Mutations in a nanobody designed against a SnoaL-like protein

The target is a SnoaL-like domain-containing protein from Actinomycetes, and the sequence used may be a single domain of it.

Target sequence: MEITEAEVVDAAAKMVEAFSNSRTDDYFACFAEDATFLFHPEDRRLESRSAYRALWETWIEGGWKVTDCKSTNRRIQLHGPIALLTHDVETHTEENGTRETSFERETIVFAKNPDGSVSCLHEHLSVDPSLAK

Starting nanobody (VHH) sequence: QVQLQESGGGLVQAGGSLRLSCKASGIDLRYYTMTWYRQAPGKERELVALITALGDIRTVDSVKGRFTISRDNVQNTVYLEMNNLKPEDTAVYYCNAESGPNGTEYWGQGTQVTVSS

Backbone model:
């Protein structure tokens, strides 16, 4: 079962929208349970959706939230049921009354499941050194 | 306004024990990575031990088995239990709180630990 570019664009748009508005349930519905994550602020690989969600919830409880995220420069490679998406992200956050903006580059790996649904299998997030701060 | 206040430092003979405390206000420390650092005169600040928001603990090899970090969520306080102290443990000890996504850090003023022979 092959993934299409339209399916990747739709899956990425849903993920970015949920993330942009700190909609925890909708955001985490985008990931396979065994998805893995490499985020530059984390000193370890996150080995499941549940591990990432637990960490995310400590951030939310500590007063952090995402207020906007802009996805640009999307590039998509299709390989049967698997797709790689890269994009630039500009993320706006608020933490305990302080606003920050970050500029990052991200790789997202999507898969089309046997039931026809699309899940994220992996994210790799890095700092964009040309646009840092 | 966020504040971290260390206490419990002092002068102790080698082989002795101290417990350092870091009380937080303005944040709930259970949602932060809490780290003890130390800095001896003429040396760079070094990590000693940390406890993450998820409860994972890391301790550097030089103090492993002698120092223990812990957290009391009711008192909003993190502790460093220091046993079998050595003269090389002499330093100013600092408490740090860090949020994960933004990397915002809060620092205490430090507490002096002096270990005499």
């Amino acid at each position: 079962m092959e993934i299409t570019e339209a399916e990747v664009v739709d899956a990425a748009a849903k993920m970015v929208e949920a993330f942009s508005n700190s909609r925890t349930d909708d955001y985490f519905a985008c990931f396979a349970e065994d998805a893995t994550f490499l985020f530059h602020p984390e000193d370890r690989r996150l080995e499941s959706r549940s591990a990432y969600r637990a960490l995310w919830e400590t951030w939310i409880e500590g007063g952090w939230k995402v207020t906007d995220c802009k996805s640009t420069n999307r590039r998509i490679q299709l390989h049967g049921p698997i797709a790689l998406l890269t994009h630039d992200v500009e993320t706006h956050t608020e933490e305990n009354g302080t606003r920050e903006t970050s500029f990052e580059r991200e790789t997202i790996v999507f898969a089309k499941n046997p039931d026809g649904s699309v899940s994220c299998l992996h994210e790799h997030l890095s700092v964009d050194p040309s646009l840092a701060k | 306004q966020v504040q971290l206040q260390e206490s419990g430092g002092g002068l102790v003979q080698a082989g002795g024990s101290l417990r350092l405390s870091c009380k937080a206000s303005g944040i709930d420390l259970r949602y932060y990575t809490m780290t003890w650092y130390r800095q001896a005169p003429g040396k760079e600040r070094e990590l000693v031990a940390l406890i993450t928001a998820l409860g994972d603990i890391r301790t550097v090899d030089s103090v492993k088995g002698r120092f223990t970090i812990s957290r009391d969520n009711v008192q909003n306080t993190v502790y460093l239990e220091m046993n079998n102290l050595k003269p090389e443990d002499t330093a100013v000890y600092y408490c740090n709180a860090e949020s994960g996504p933004n990397g915002t850090e809060y620092w205490g003023q430090g507490t002096q630990v002096t270990v005499s022979s």

The site takes in a helical face around target residues 54–62, a loop at 40–44 and neighboring strands. Numbering runs sequentially along each chain and follows no antibody scheme. All structures and effects described here come from computation, not experiment. Every mutation is in the binder, and each mutant is made from the best design so far.

(1) Thr33Lys changes a CDR1 residue with no steady contact, and Asn102His replaces a CDR3 residue hydrogen-bonded to target Thr93. This mutant is predicted to bind about as strongly as the starting design, which is kept. Lys33 only grazes target Pro41, while His102 packs against and hydrogen-bonds to target Ser102 and Glu104. The new contacts may simply offset those given up.

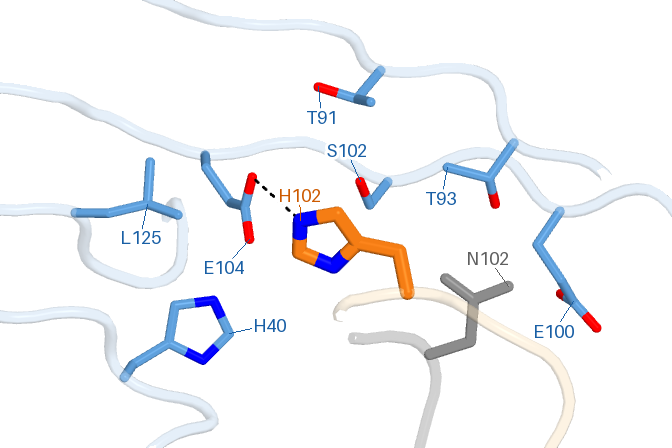
Asn102His near target Thr93, Ser102 and Glu104, with the old side chain gray, the new one orange and target residues blue. Dashes in these pictures mark polar contacts in a single prediction; the text goes by what most predictions agree on, which may be fewer bonds.

(2) Thr104Ile and Tyr106Lys alter CDR3, where the threonine hydrogen-bonds to target Glu95 and the tyrosine brushes target Asn96. The prediction is a regression from the best design so far. No reliable binding mode emerges. Isoleucine lacks the hydroxyl for that hydrogen bond, which may contribute.

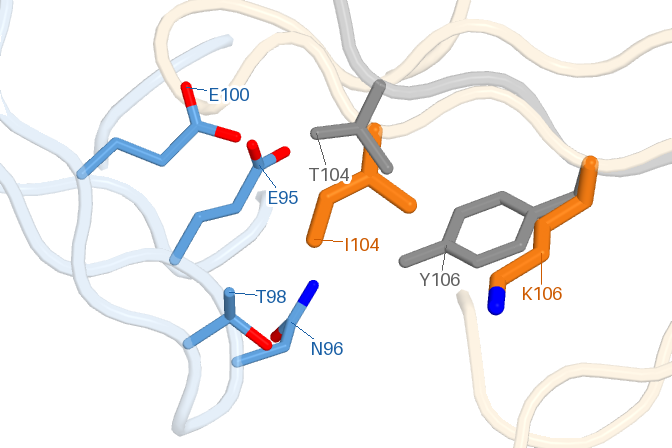
Thr104Ile and Tyr106Lys, overlaid on the earlier pose, with target Glu95, Asn96 and Glu100.

(3) Asp56Glu lengthens a CDR2 side chain salt-bridged to target Arg44, and Ser99Met replaces a CDR3 residue in slight contact with target Glu95. In the model, this form performs on a par with the best design so far and is not adopted. Glu56 keeps the bridge, and Met99 lies against target Trp59, Gly62, Trp64 and Glu95. However, binder Tyr32 loses its hydrogen bonds and binder Tyr31 leaves target Thr58, perhaps cancelling the gain.

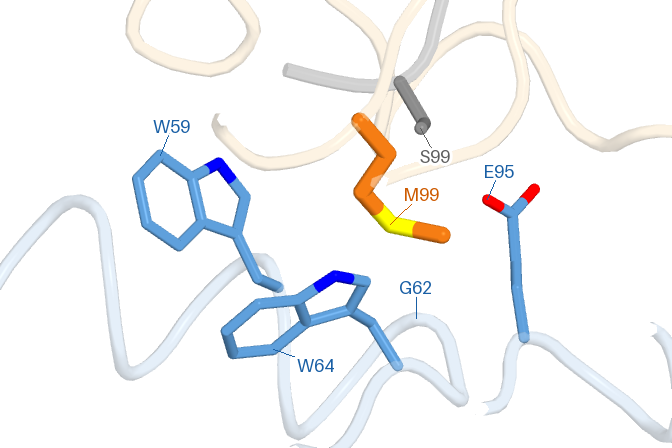
Ser99Met with target Trp59, Gly62, Trp64 and Glu95.

(4) Ile27Thr changes a CDR1 residue that skims target Asn96, and Asp56Trp replaces the partner of target Arg44. The computed effect on binding is detrimental. The mutant cannot be placed with confidence. Unlike glutamate, bulky neutral tryptophan cannot preserve the salt bridge, though Thr27 may share responsibility.

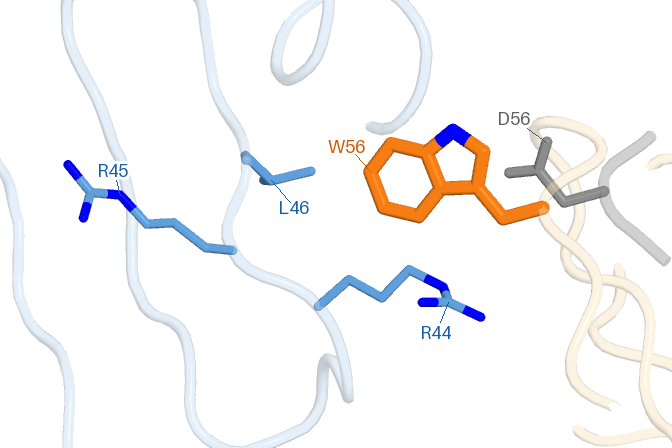
Asp56Trp with target Arg44, Arg45 and Leu46.

(5) Leu54Tyr and Pro101Asn replace two nonpolar contacts: the CDR2 leucine rests on target Ala54, Leu55 and Thr58, and the CDR3 proline on target Trp59 and Trp64. This mutant is expected to bind more weakly than the best design so far. Its position on the target is uncertain. Tyrosine may be too large against the helix, and asparagine may be a poor partner for the tryptophans.

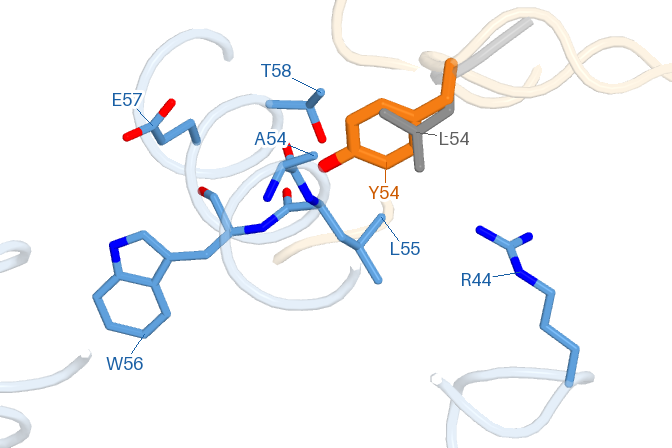
Leu54Tyr, overlaid on the earlier pose, with target Ala54, Leu55 and Thr58.

(6) Leu54Ser shortens the same helix-facing leucine, and Asn102Gln extends the residue bonded to target Thr93. The model indicates a step back from the best design so far. It finds no dependable arrangement for the complex. Lost nonpolar packing at position 54 is a plausible cause, but the two mutations cannot be separated.

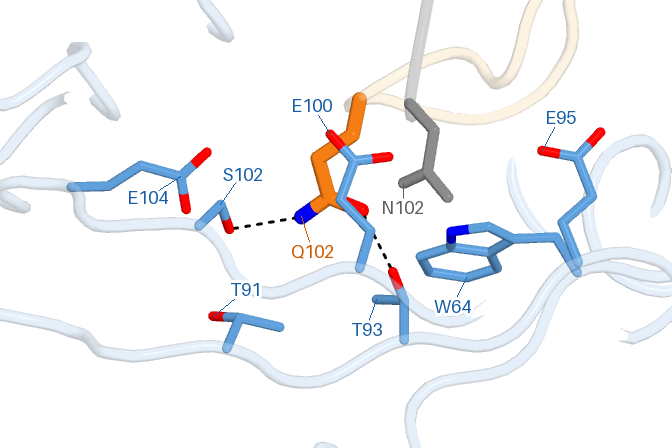
Asn102Gln with target Thr91, Thr93, Ser102 and Glu104.

(7) Arg58Lys changes a CDR2 residue that forms a salt bridge with target Asp43 while lying near the like-charged target Arg44. Ser99Asp alters the serine beside target Glu95. This form is predicted to perform worse than the best design so far. No trustworthy pose results. Asp99 may be repelled by the glutamate, and the shorter lysine may hold the bridge less well.

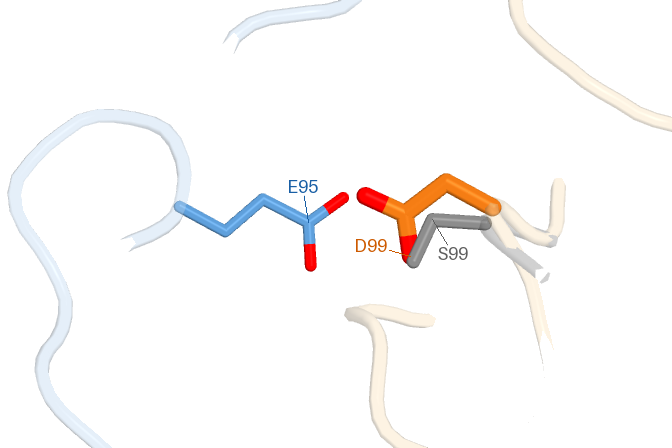
Ser99Asp, overlaid on the earlier pose, with target Glu95.

(8) Pro101Arg replaces the proline on target Trp59 and Trp64, and Asn102His again replaces the partner of target Thr93. The computed effect is strongly favorable, and both mutations are carried forward. Arg101 packs among target Phe19, Phe39, Trp59, Trp64 and Leu125, hydrogen-bonds to target Tyr27, and forms salt bridges with target Glu106 and Glu123. His102 rests on target Ser102, and a few contacts elsewhere lapse. Arginine appears well matched to this pocket, with a hydrocarbon stem for the aromatic lining and a charged tip for the acids. It is the likelier source of the gain, since His102 brought no net benefit in mutant 1, although neither is tested alone.

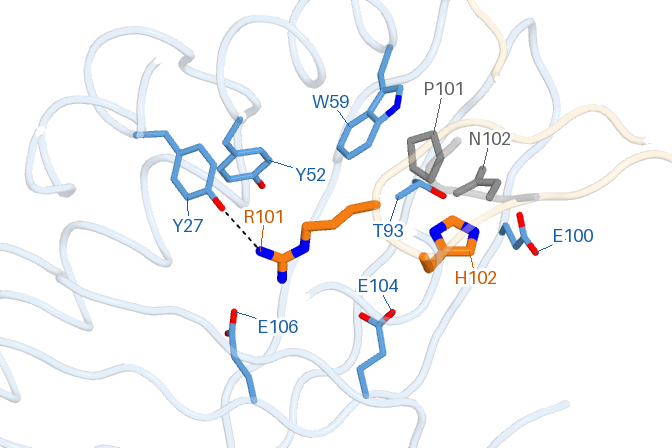
Pro101Arg and Asn102His with target Tyr27, Trp59, Glu104 and Glu106.

(9) Asp28Ser and Thr33Lys change two CDR1 residues, neither in steady contact with the target. This mutant is predicted to bind more strongly and becomes the best design so far. Ser28 still makes no lasting contact, but Lys33 hydrogen-bonds to the backbone of target Pro41. Lys33 only grazed that residue in mutant 1, so its value may depend on the altered CDR3. Making the binder more positive may also suit this acidic site.

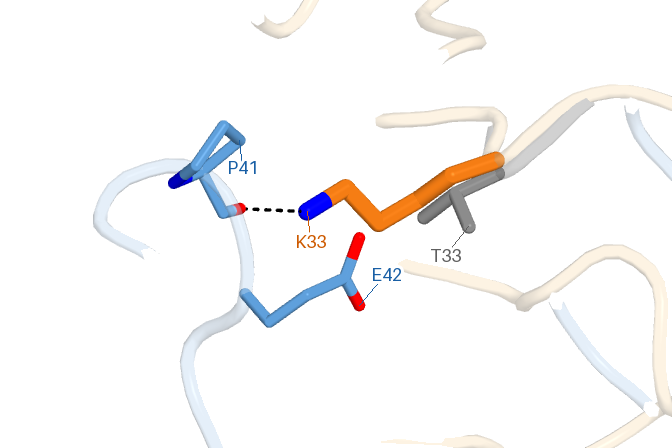
Thr33Lys with target Pro41 and Glu42.

(10) Lys33Arg replaces the lysine bonded to target Pro41. Arg58Lys replaces the arginine that now packs on target Asp43 and Arg44 while bridging to the former. The prediction is a large regression from the best design so far. Arg33 keeps the backbone bond and adds a salt bridge with target Glu42, but Lys58 scarcely reaches target Asp43. Lys58 also featured in mutant 7, so the lost bridge is the likelier cause.

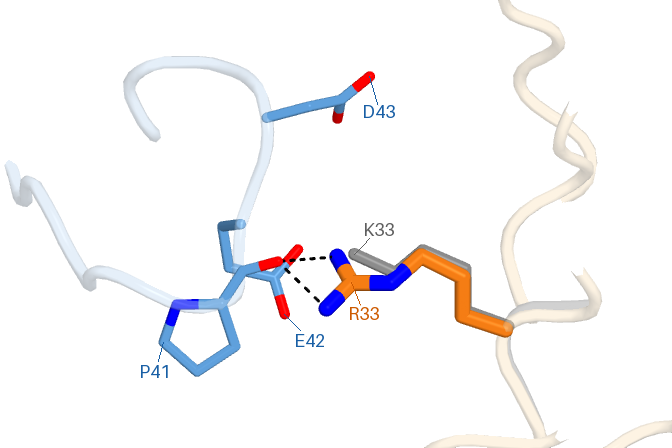
Lys33Arg with target Pro41, Glu42 and Asp43.

(11) Leu54Ile reshapes the side chain on target Ala54 and Thr58, and Tyr106Phe removes a hydroxyl now hydrogen-bonded to target Glu95. In the model, this form performs far worse than the best design so far. Ile54 only brushes target Arg44 and Thr58, and Phe106 barely meets target Glu95. These conservative changes apparently cost both a close fit and a hydrogen bond.

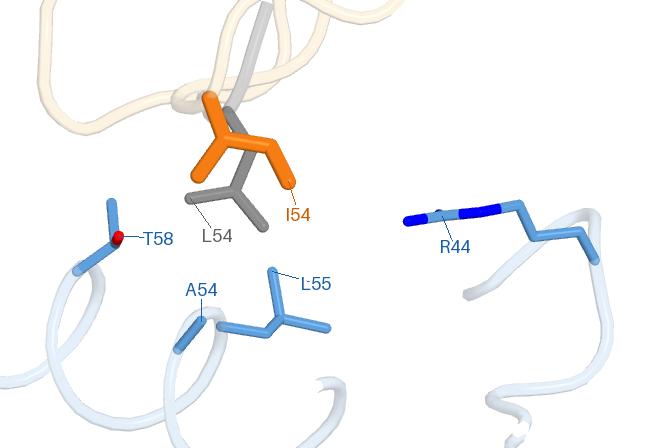
Leu54Ile with target Arg44, Ala54, Leu55 and Thr58.

(12) Gly26Ser and Gly100Leu add side chains to two glycines, the first in CDR1 grazing target Asn96, the second in CDR3 grazing target Trp59 and Trp64. The expected effect on binding is severely detrimental. The complex has no convincing pose. Leu100 may crowd the tryptophans or restrict the loop that presents binder Arg101.

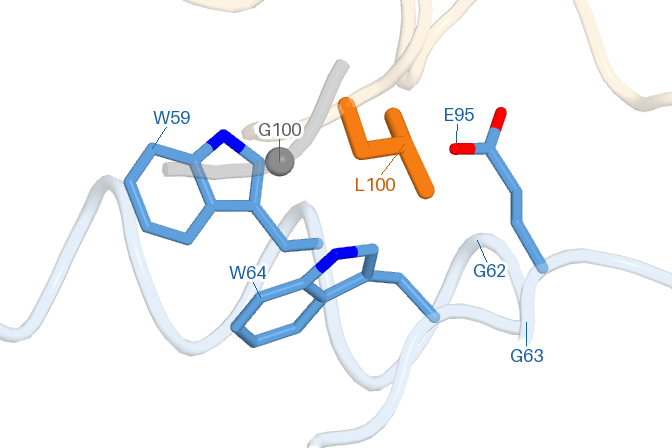
Gly100Leu with target Trp59, Gly62, Trp64 and Glu95.

(13) Tyr32Asn replaces a CDR1 residue that now packs on and hydrogen-bonds to target Glu95, and Arg101Ile replaces the arginine in the pocket. This mutant is predicted to bind much more weakly than the best design so far. Its placement is unresolved. Isoleucine has neither the reach nor the charge for the pocket's glutamates, and losing the tyrosine ring may add to the cost.

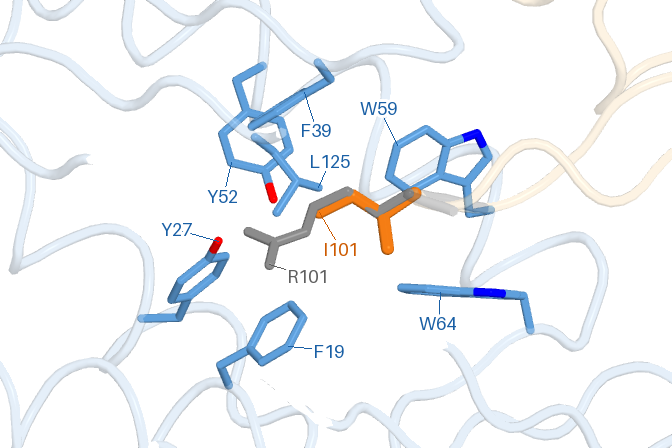
Arg101Ile with target Phe19, Tyr27, Phe39, Trp59 and Trp64.

(14) Ser99His and Gly100Ile enlarge adjacent CDR3 residues. Both lightly touch target Trp59, with the serine also near target Glu95 and the glycine near target Trp64. The computed result is a steep decline from the best design so far. No binding mode is well supported. Since methionine was tolerated at 99 in an earlier background, this result and mutant 12 suggest that position 100 has little room.

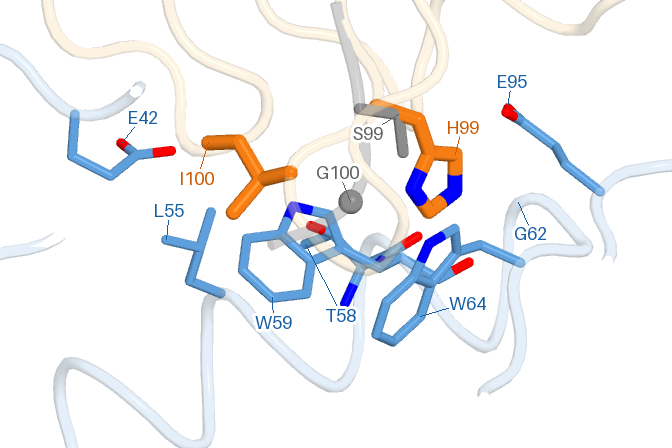
Ser99His and Gly100Ile, overlaid on the earlier pose, with target Trp59, Trp64 and Glu95.

(15) Leu54Ile again changes the contact with target Ala54 and Thr58, while Arg101Phe puts an aromatic ring in place of the pocket arginine. This form is predicted to perform far worse than the best design so far. Ile54 packs on target Ala54 and Leu55. Phe101 retains most of the nonpolar contacts but loses the hydrogen bond and both salt bridges. Nonpolar filling alone seems insufficient, though Ile54 may also be costly.

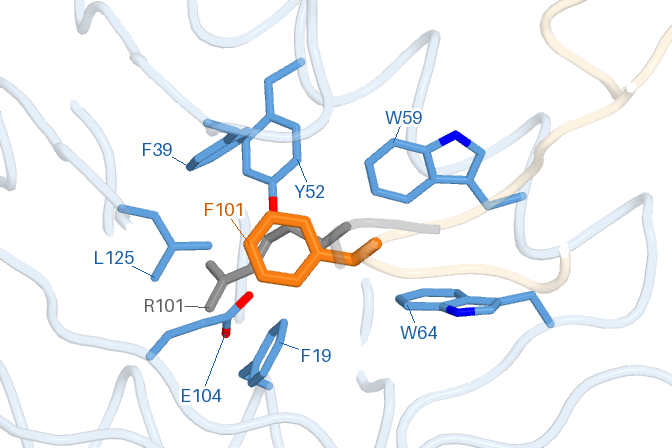
Arg101Phe with target Phe19, Phe39, Trp59, Trp64 and Leu125.

The best design overall is mutant 9, carrying Asp28Ser, Thr33Lys, Pro101Arg and Asn102His. It is predicted to bind far better than the start, with moderate confidence in the modelled interface.

Final sequence: QVQLQESGGGLVQAGGSLRLSCKASGISLRYYKMTWYRQAPGKERELVALITALGDIRTVDSVKGRFTISRDNVQNTVYLEMNNLKPEDTAVYYCNAESGRHGTEYWGQGTQVTVSS

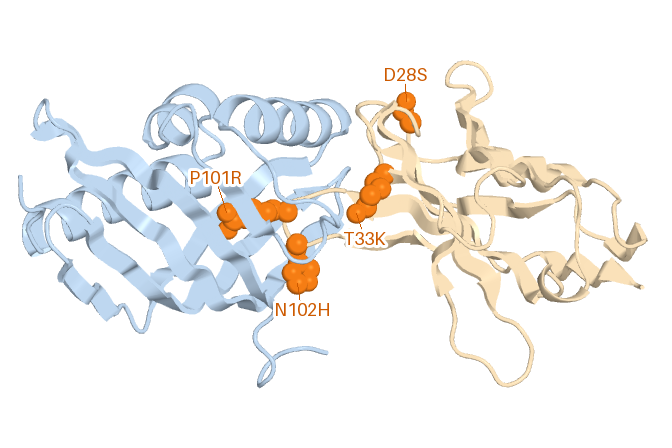
The final complex, with the target pale blue, the binder pale orange and the mutated side chains as orange spheres.

The predictions favor, above all, a long cationic side chain at binder position 101, where arginine passes the target's aromatic residues to reach its Glu106 and Glu123. Beside it they favor glycine at 100, and they accept histidine at 102 against target Ser102 and Glu104. Binder Tyr32, Thr104 and Tyr106 supply hydrogen bonds to target Glu95 and Glu100, while binder Tyr31, Ala53 and Leu54 cover the helix around target Thr58. The target's 40–44 loop appears best met by binder Lys33 at the backbone of its Pro41 and binder Arg58 at its Asp43.

Because the mutations come in pairs, individual assignments remain inferences. With that caveat, the predictions argue against a purely nonpolar residue in place of Arg101, bulk at 100, lysine at 58, substitutes for Leu54, and loss of the binder hydroxyls that face the target's glutamates.